# Mutations in a minibinder against a bacterial HicB family protein

Target, a HicB family protein: MLKYSYTLTRDTNGTFLVQFPDIPEAVTVGDTREDARINAREALEAALEIYFDQKRAIPLPSTTPRGSESIVLPALVTAKVLLANEMIAQGIRKAELARRMGLHMPQIDRLLDLRHSSKIETVEAALQQLGRQLDVQVV

Starting minibinder, 71 residues: MSEQLKKVIEEAEKYLGAEPVIEALGRLYNYLKKQGISEEQYPQIIYVVFYMILKRKGKNPKDLIKILKLN

Predicted starting complex, target first:
Amino acid sequence: MLKYSYTLTRDTNGTFLVQFPDIPEAVTVGDTREDARINAREALEAALEIYFDQKRAIPLPSTTPRGSESIVLPALVTAKVLLANEMIAQGIRKAELARRMGLHMPQIDRLLDLRHSSKIETVEAALQQLGRQLDVQVV
Amino acid sequence: MSEQLKKVIEEAEKYLGAEPVIEALGRLYNYLKKQGISEEQYPQIIYVVFYMILKRKGKNPKDLIKILKLN
Repeated sequence: MLKYSYTLTRDTNGTFLVQFPDIPEAVTVGDTREDARINAREALEAALEIYFDQKRAIPLPSTTPRGSESIVLPALVTAKVLLANEMIAQGIRKAELARRMGLHMPQIDRLLDLRHSSKIETVEAALQQLGRQLDVQVV
Repeated sequence: MSEQLKKVIEEAEKYLGAEPVIEALGRLYNYLKKQGISEEQYPQIIYVVFYMILKRKGKNPKDLIKILKLN
């Protein structure tokens, strides 16, 4: 489970600044607390998509400030984040993963696209090609 | 204002028009300064905001990625 904390800081003009301690780029504002919460989710999603596009290692959650709120990534998004990070850690490029899986590049592009609803079995198979196993917990 | 930040703004205006960019920047920039966030981080933070706006408008935000690779 990937659970990213964010803080809401009220400004003197009554608006709210959103900051994610573990994702420094994910900063936004909202006119109300509820607007800020909606914007927080969208900022996190946007930042993660940018990490994917830039092929940068995605920071994992490690910081929980007092009074923070949190966003739990959907399970499929979590699996894609972990796959992307593992590819970077092993230096495995998309073309090599496609070759190992017997897939075409557009299929790998979709697998590494947070906006695409891939099958969890395909993400699991990709991790297995990297010598890793996906472990799922219900909490 | 850094050259990287100027390029991010210019590309965002290309896809969003000047008015939405001016509105988003005015509020956010003042916030970043008040919180003491390092100006070195501004281009990446602002890029995420414009990515969000493009996404909301149904445009392809990946066109902005070129700007962030200019370091």

The site has a strand face, including target D11, L17, V27 and V29, and a helical face, where target A43, A46, A47 and I50 lie among the acidic E42, E49 and D53. Initially, binder helix 2 covers the strands, helix 3 runs along the helical face and helix 4 reaches target D53. All structures and outcomes here are computed, and none is measured. Each variant is built on, and compared with, the best design so far, called the baseline.

1. In this model, Q44G+Y51K appears to improve binding. In helix 3, Q44 loses most of its packing on target E25, and Y51 gives up contacts with target A46, E49 and I50 for a lysine near the like-charged target R115. Neither change looks helpful locally. However, the pose shifts: binder Q4 gains a hydrogen bond to target Q54, and binder Q41 one to the backbone of target P24. This repositioning may explain the gain. Both mutations enter the baseline.

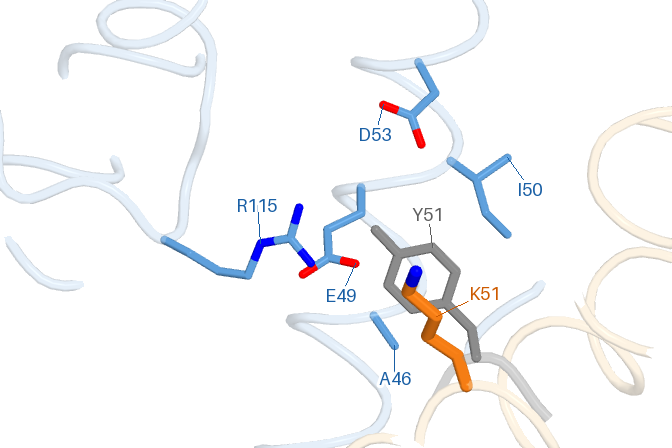
Y51K beside target A46, E49, I50, D53 and R115, with the old side chain gray, the new one orange and target residues blue. Here and below, any dashes link polar atoms that lie close in one sampled model; the description keeps to bonds found in a majority of the models.

2. The binder bearing I45P+M52N+R56E is predicted to engage the target far less tightly than the baseline, and it cannot be placed reliably. In the baseline, I45 rests on target E25 and V27, M52 lies against T28, N39, E42 and A43, and R56 pairs with E42. Proline may distort helix 3, asparagine offers less nonpolar surface, and glutamate would repel target E42. The variant is dropped.

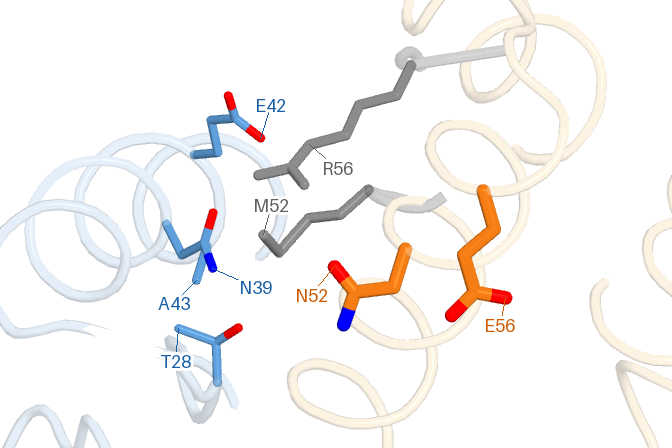
M52N and R56E laid onto the earlier pose, with target T28, N39, E42 and A43.

3. Swapping in R27K+L28I+Q41T is expected to give a stronger binder. Positions 27 and 28, in helix 2, make no lasting target contact before or after. T41 in helix 3 still packs on target P24 but lacks the glutamine's backbone hydrogen bond. The contacts do not explain the gain. All three mutations are carried forward.

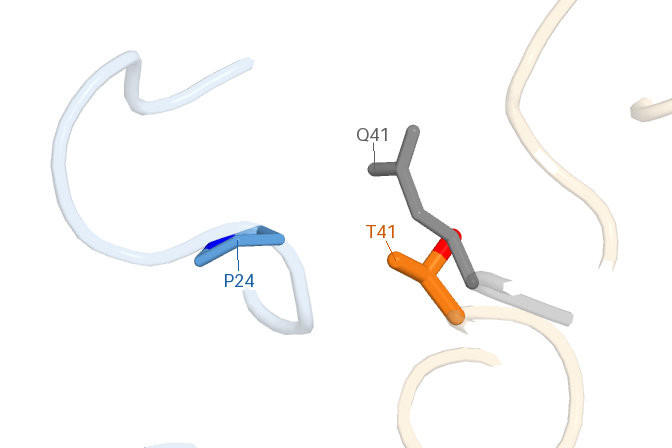
Q41T beside target P24.

4. In the model, Y31Q+D63E leaves binding much weaker. Y31 in helix 2 hydrogen-bonds to target D11 and covers L17 and V29. Glutamine touches target D11 and L17 but loses V29 and the hydrogen bond, and the pose shifts. Position 63 stays off the target, so the missing ring is the likelier cause. The baseline stands.

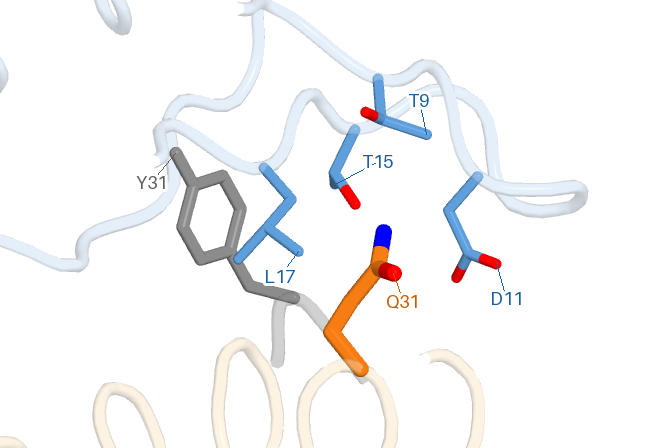
Y31Q with target T9, D11, T15 and L17, the old binder laid onto the new pose.

5. With I45F+K62R, predicted engagement is far looser, and no dependable pose emerges. Phenylalanine may be too bulky for the space I45 fills against target E25 and V27. K62 in helix 4 only grazes target D31 in the baseline. Neither mutation is kept.

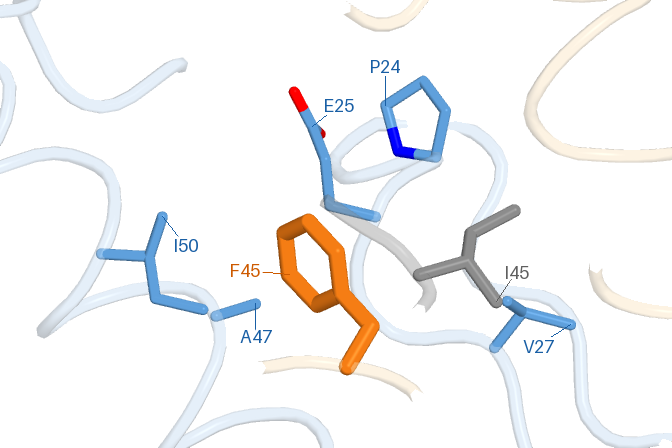
I45F among target P24, E25, V27, A47 and I50.

6. Introducing Y31I+I45Y+M52F is expected to make a far weaker binder, whose placement is uncertain. Y31 loses the ring that covers target L17 and V29, while rigid rings replace I45 and the flexible M52. Crowding under helix 3 is plausible, but the three effects cannot be separated. The variant is discarded.

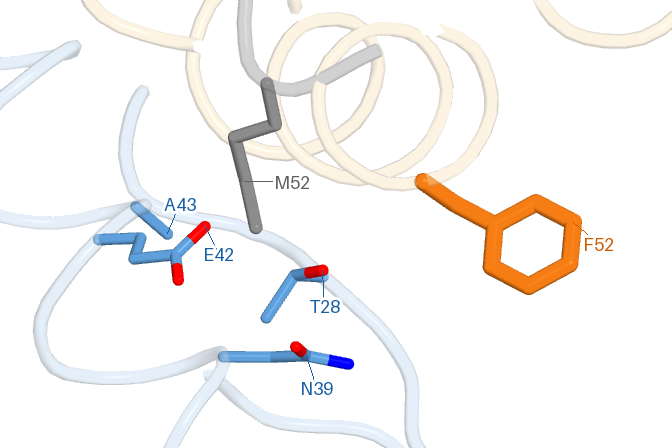
M52F laid onto the earlier pose, with target T28, N39, E42 and A43.

7. V48L+D63G+K66Y appears to reduce modelled binding sharply, leaving the pose unresolved. V48 fits against target A43, A46 and A47, where a longer leucine may hold the helices apart. D63 and K66 contribute little contact, although glycine could destabilize helix 4. The baseline is unchanged.

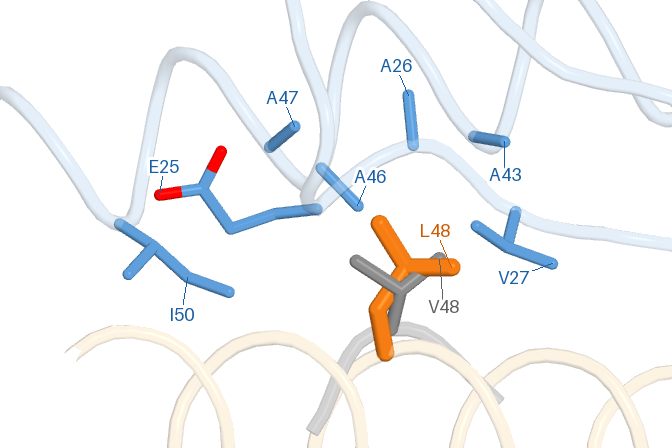
V48L among target E25, A26, V27, A43, A46, A47 and I50.

8. The Y47R+L70D variant is predicted to bind much less tightly. Y47 in helix 3 packs on target I50 and hydrogen-bonds to E49, whereas arginine holds neither contact in the shifted pose. Position 70 remains off the target, but aspartate there could disturb the binder's own packing. Both mutations are dropped.

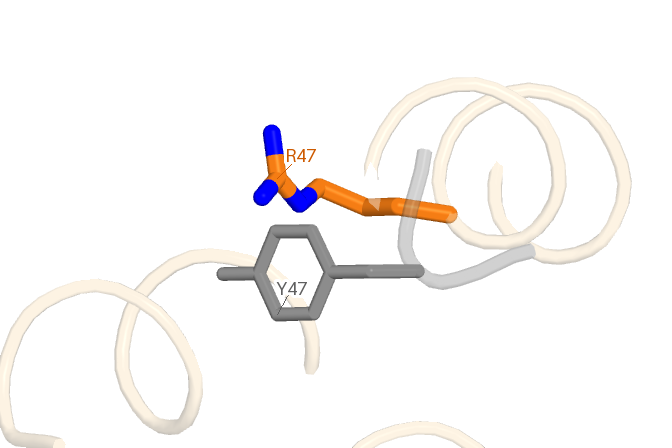
Y47R, the old binder laid onto the new pose, with no target residue near enough to draw.

9. Swapping in G44S+K51L+R56G yields a much weaker binder in the prediction. S44 packs on target E25 and L51 retains A46. However, the salt bridge that K51 makes to target E49 in this baseline disappears, as do R56's links to target N39 and E42. Losing two charge pairs on an acidic face probably outweighs the added packing. The variant is not retained.

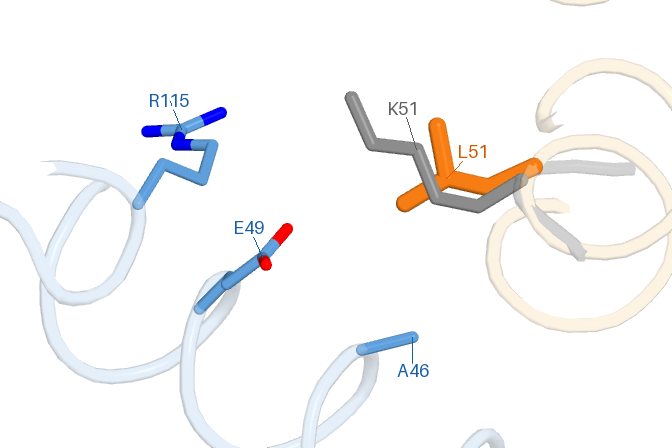
K51L beside target A46, E49 and R115.

10. In this model, Q4K+D63E appears to bind far worse. Q4 in helix 1 hydrogen-bonds to target D53 and Q54. Lysine contacts neither, despite a charge complementary to D53, and the pose shifts. With position 63 still off the target, this suggests that the amide's hydrogen bonds matter more than charge. The baseline stands.

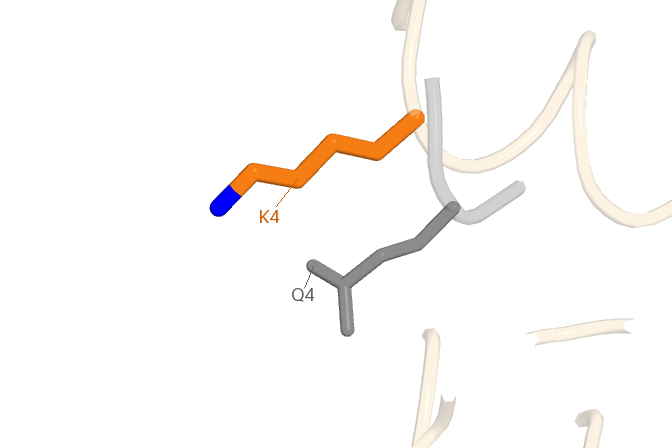
Q4K, the old binder laid onto the new pose, with no target residue in drawing range.

11. The binder bearing K55R+K69M is predicted to engage the target more tightly. K55 in helix 3 pairs with target E45, while arginine pairs with E49 and packs against target R115. Guanidinium groups can stack despite their like charges, especially beside an acid, which may apply here. Binder Q35 also gains a hydrogen bond to target D11. Position 69 makes no lasting contact either way. Both mutations join the baseline.

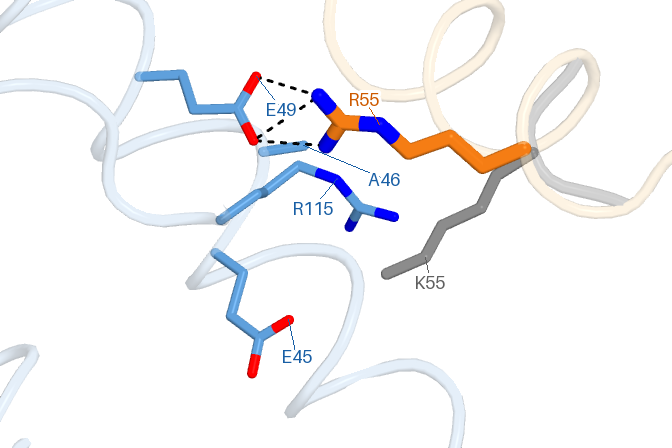
K55R among target E45, A46, E49 and R115.

12. Adding Y29F+K57M+D63E is expected to weaken the binder greatly, and no trustworthy pose results. None of these positions, in helix 2, a loop and helix 4, holds the target in the baseline, so the contacts offer no explanation. All three mutations are discarded.

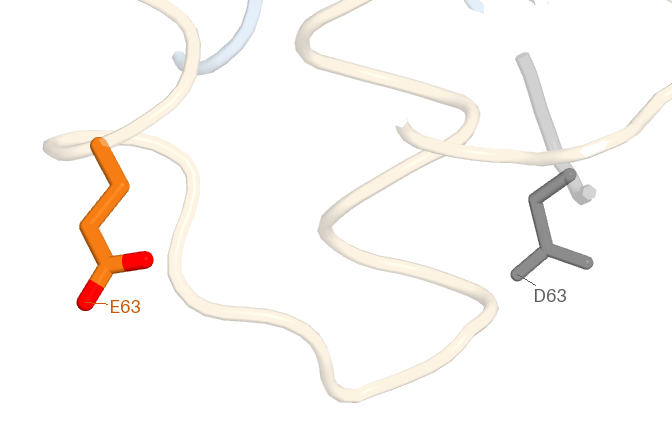
D63E laid onto the earlier pose, with no target residue close enough to show.

13. Modelled binding falls steeply with I37G+I67Y+L68M. In helix 4, I67 packs on target T15, V29, G30 and D31, and L68 on V29. Their replacements lose all of this, and G37 loses a light loop contact. The pose shifts, detaching binder M1 from target I50 and binder Q4 from target D53 and Q54. The strand face may need the original aliphatic shapes. The baseline is retained.

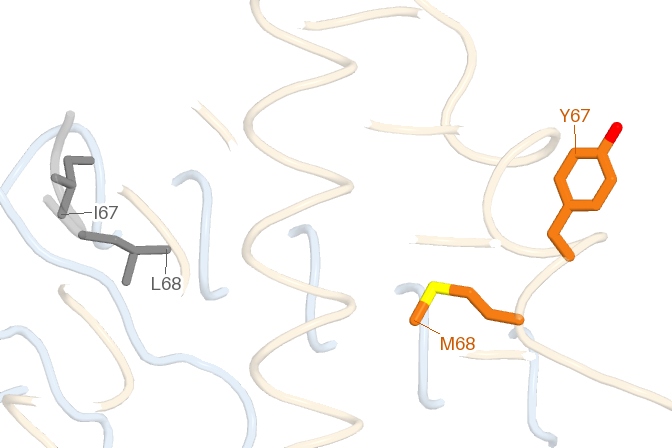
I67Y and L68M, the old binder laid onto the new pose, with no target residue near enough to draw.

14. K7R+Y31S is predicted to engage the target much more loosely. Serine hydrogen-bonds to target D11 but gives up Y31's packing on L17 and V29. The binder shifts and loses its M1 and Q4 contacts. Position 7 stays clear of the target, which points toward the smaller residue 31. Neither mutation is kept.

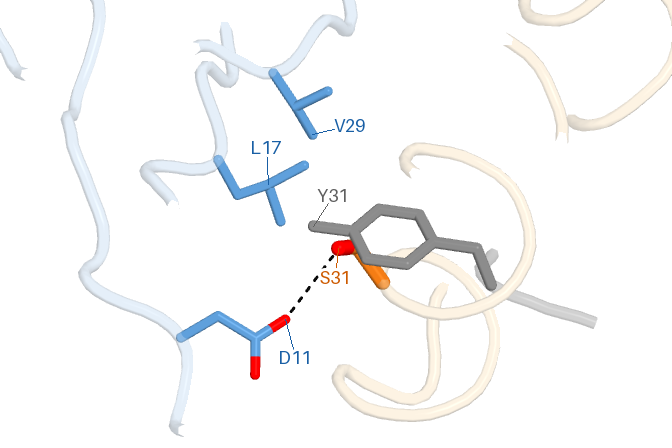
Y31S beside target D11, L17 and V29.

15. Swapping in Y31S+Y42W is expected to leave a far weaker binder. S31 reaches target D11 and L17 but not V29, and position 42 in helix 3 has no lasting contact before or after. The shifted pose pairs binder K51 with target E49, which apparently cannot offset the lost ring and the M1 and Q4 contacts. The variant is dropped.

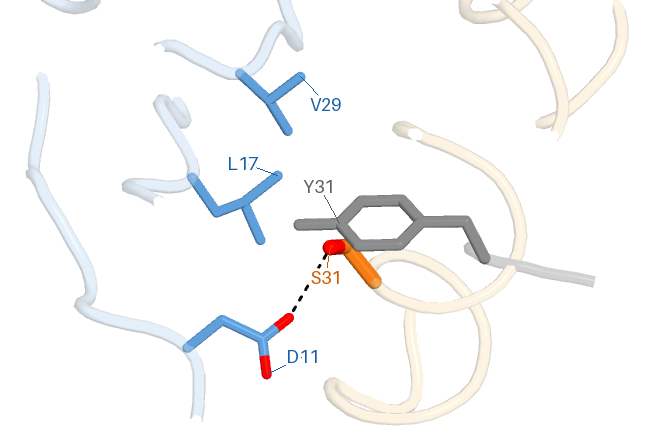
Y31S with target D11, L17 and V29.

16. In the model, K34G+P43I makes binding much worse. K34 only brushes target D11 and T12, P43 has no lasting contact, and neither replacement holds the target. The pose nevertheless shifts, releasing binder M1 and Q4. Glycine in helix 2 or the loss of proline early in helix 3 may alter the binder's shape. The baseline stands.

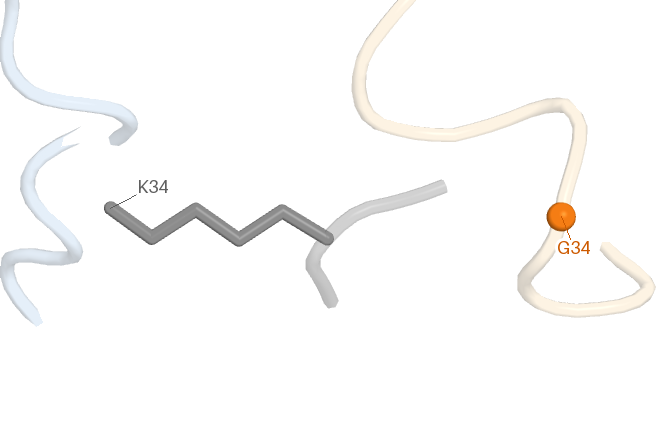
K34G, the old binder laid onto the new pose, with no target residue in drawing range.

17. The binder carrying A24V+Y31S+G36D is predicted to bind far less tightly. V24 grazes target V29, D36 stays off the target, and S31 contacts target D11 and L17 while losing V29. In the shifted pose, binder K27 and I28 gain contacts, but M1 and Q4 lose theirs. The pattern again suggests that serine cannot replace the ring. These mutations are discarded.

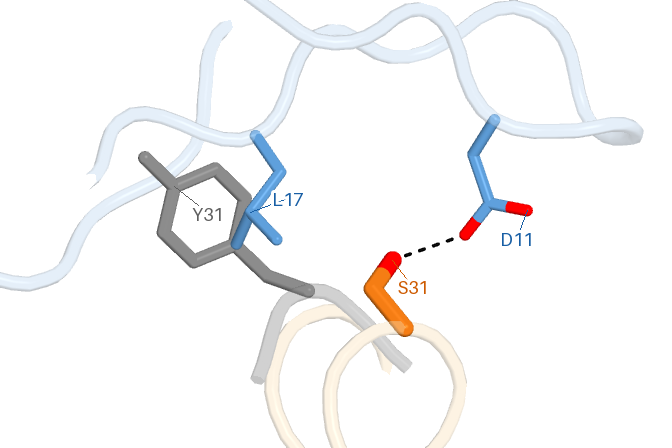
Y31S with target D11 and L17, the old binder laid onto the new pose.

The best design is variant 11, which differs from the start by R27K+L28I+Q41T+Q44G+Y51K+K55R+K69M. Its interface is modelled with confidence, and its predicted binding is far better than the starting design's.

Final sequence: MSEQLKKVIEEAEKYLGAEPVIEALGKIYNYLKKQGISEETYPGIIYVVFKMILRRKGKNPKDLIKILMLN

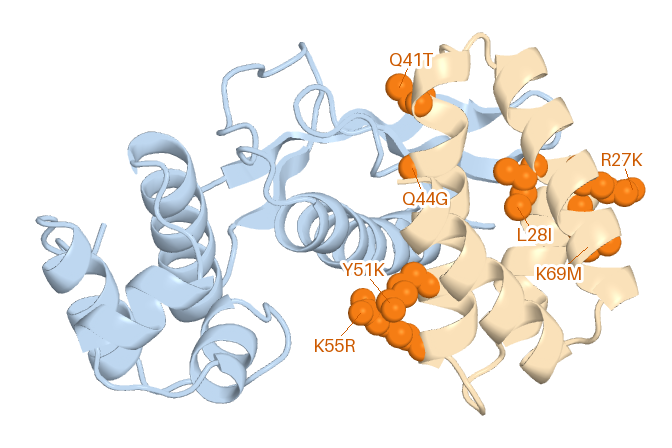
The whole final complex, with the target pale blue, the binder pale orange and side chains that differ from the start as orange spheres.

Because every variant combines mutations, preferences at single positions remain inferences. On the strand face, the predictions favor an aromatic ring at binder position 31 over target L17 and V29, aliphatic I67 and L68 beside it, and Q35 bonded to target D11. Along helix 3, they favor moderately sized nonpolar side chains at 45, 48 and 52, with Y47 on target I50. Basic residues at 51, 55 and 56 suit the acidic helical face, with R55 pairing with target E49 and R56 with E42. Binder Q4 secures the edge at target D53 and Q54.

The predictions argue against shrinking residue 31, enlarging 45, 48, 52 or 67, and removing the positive charge at 56. They also advise caution with glycine and proline changes, and with positions away from the target, where mutations accompany both gains and large losses.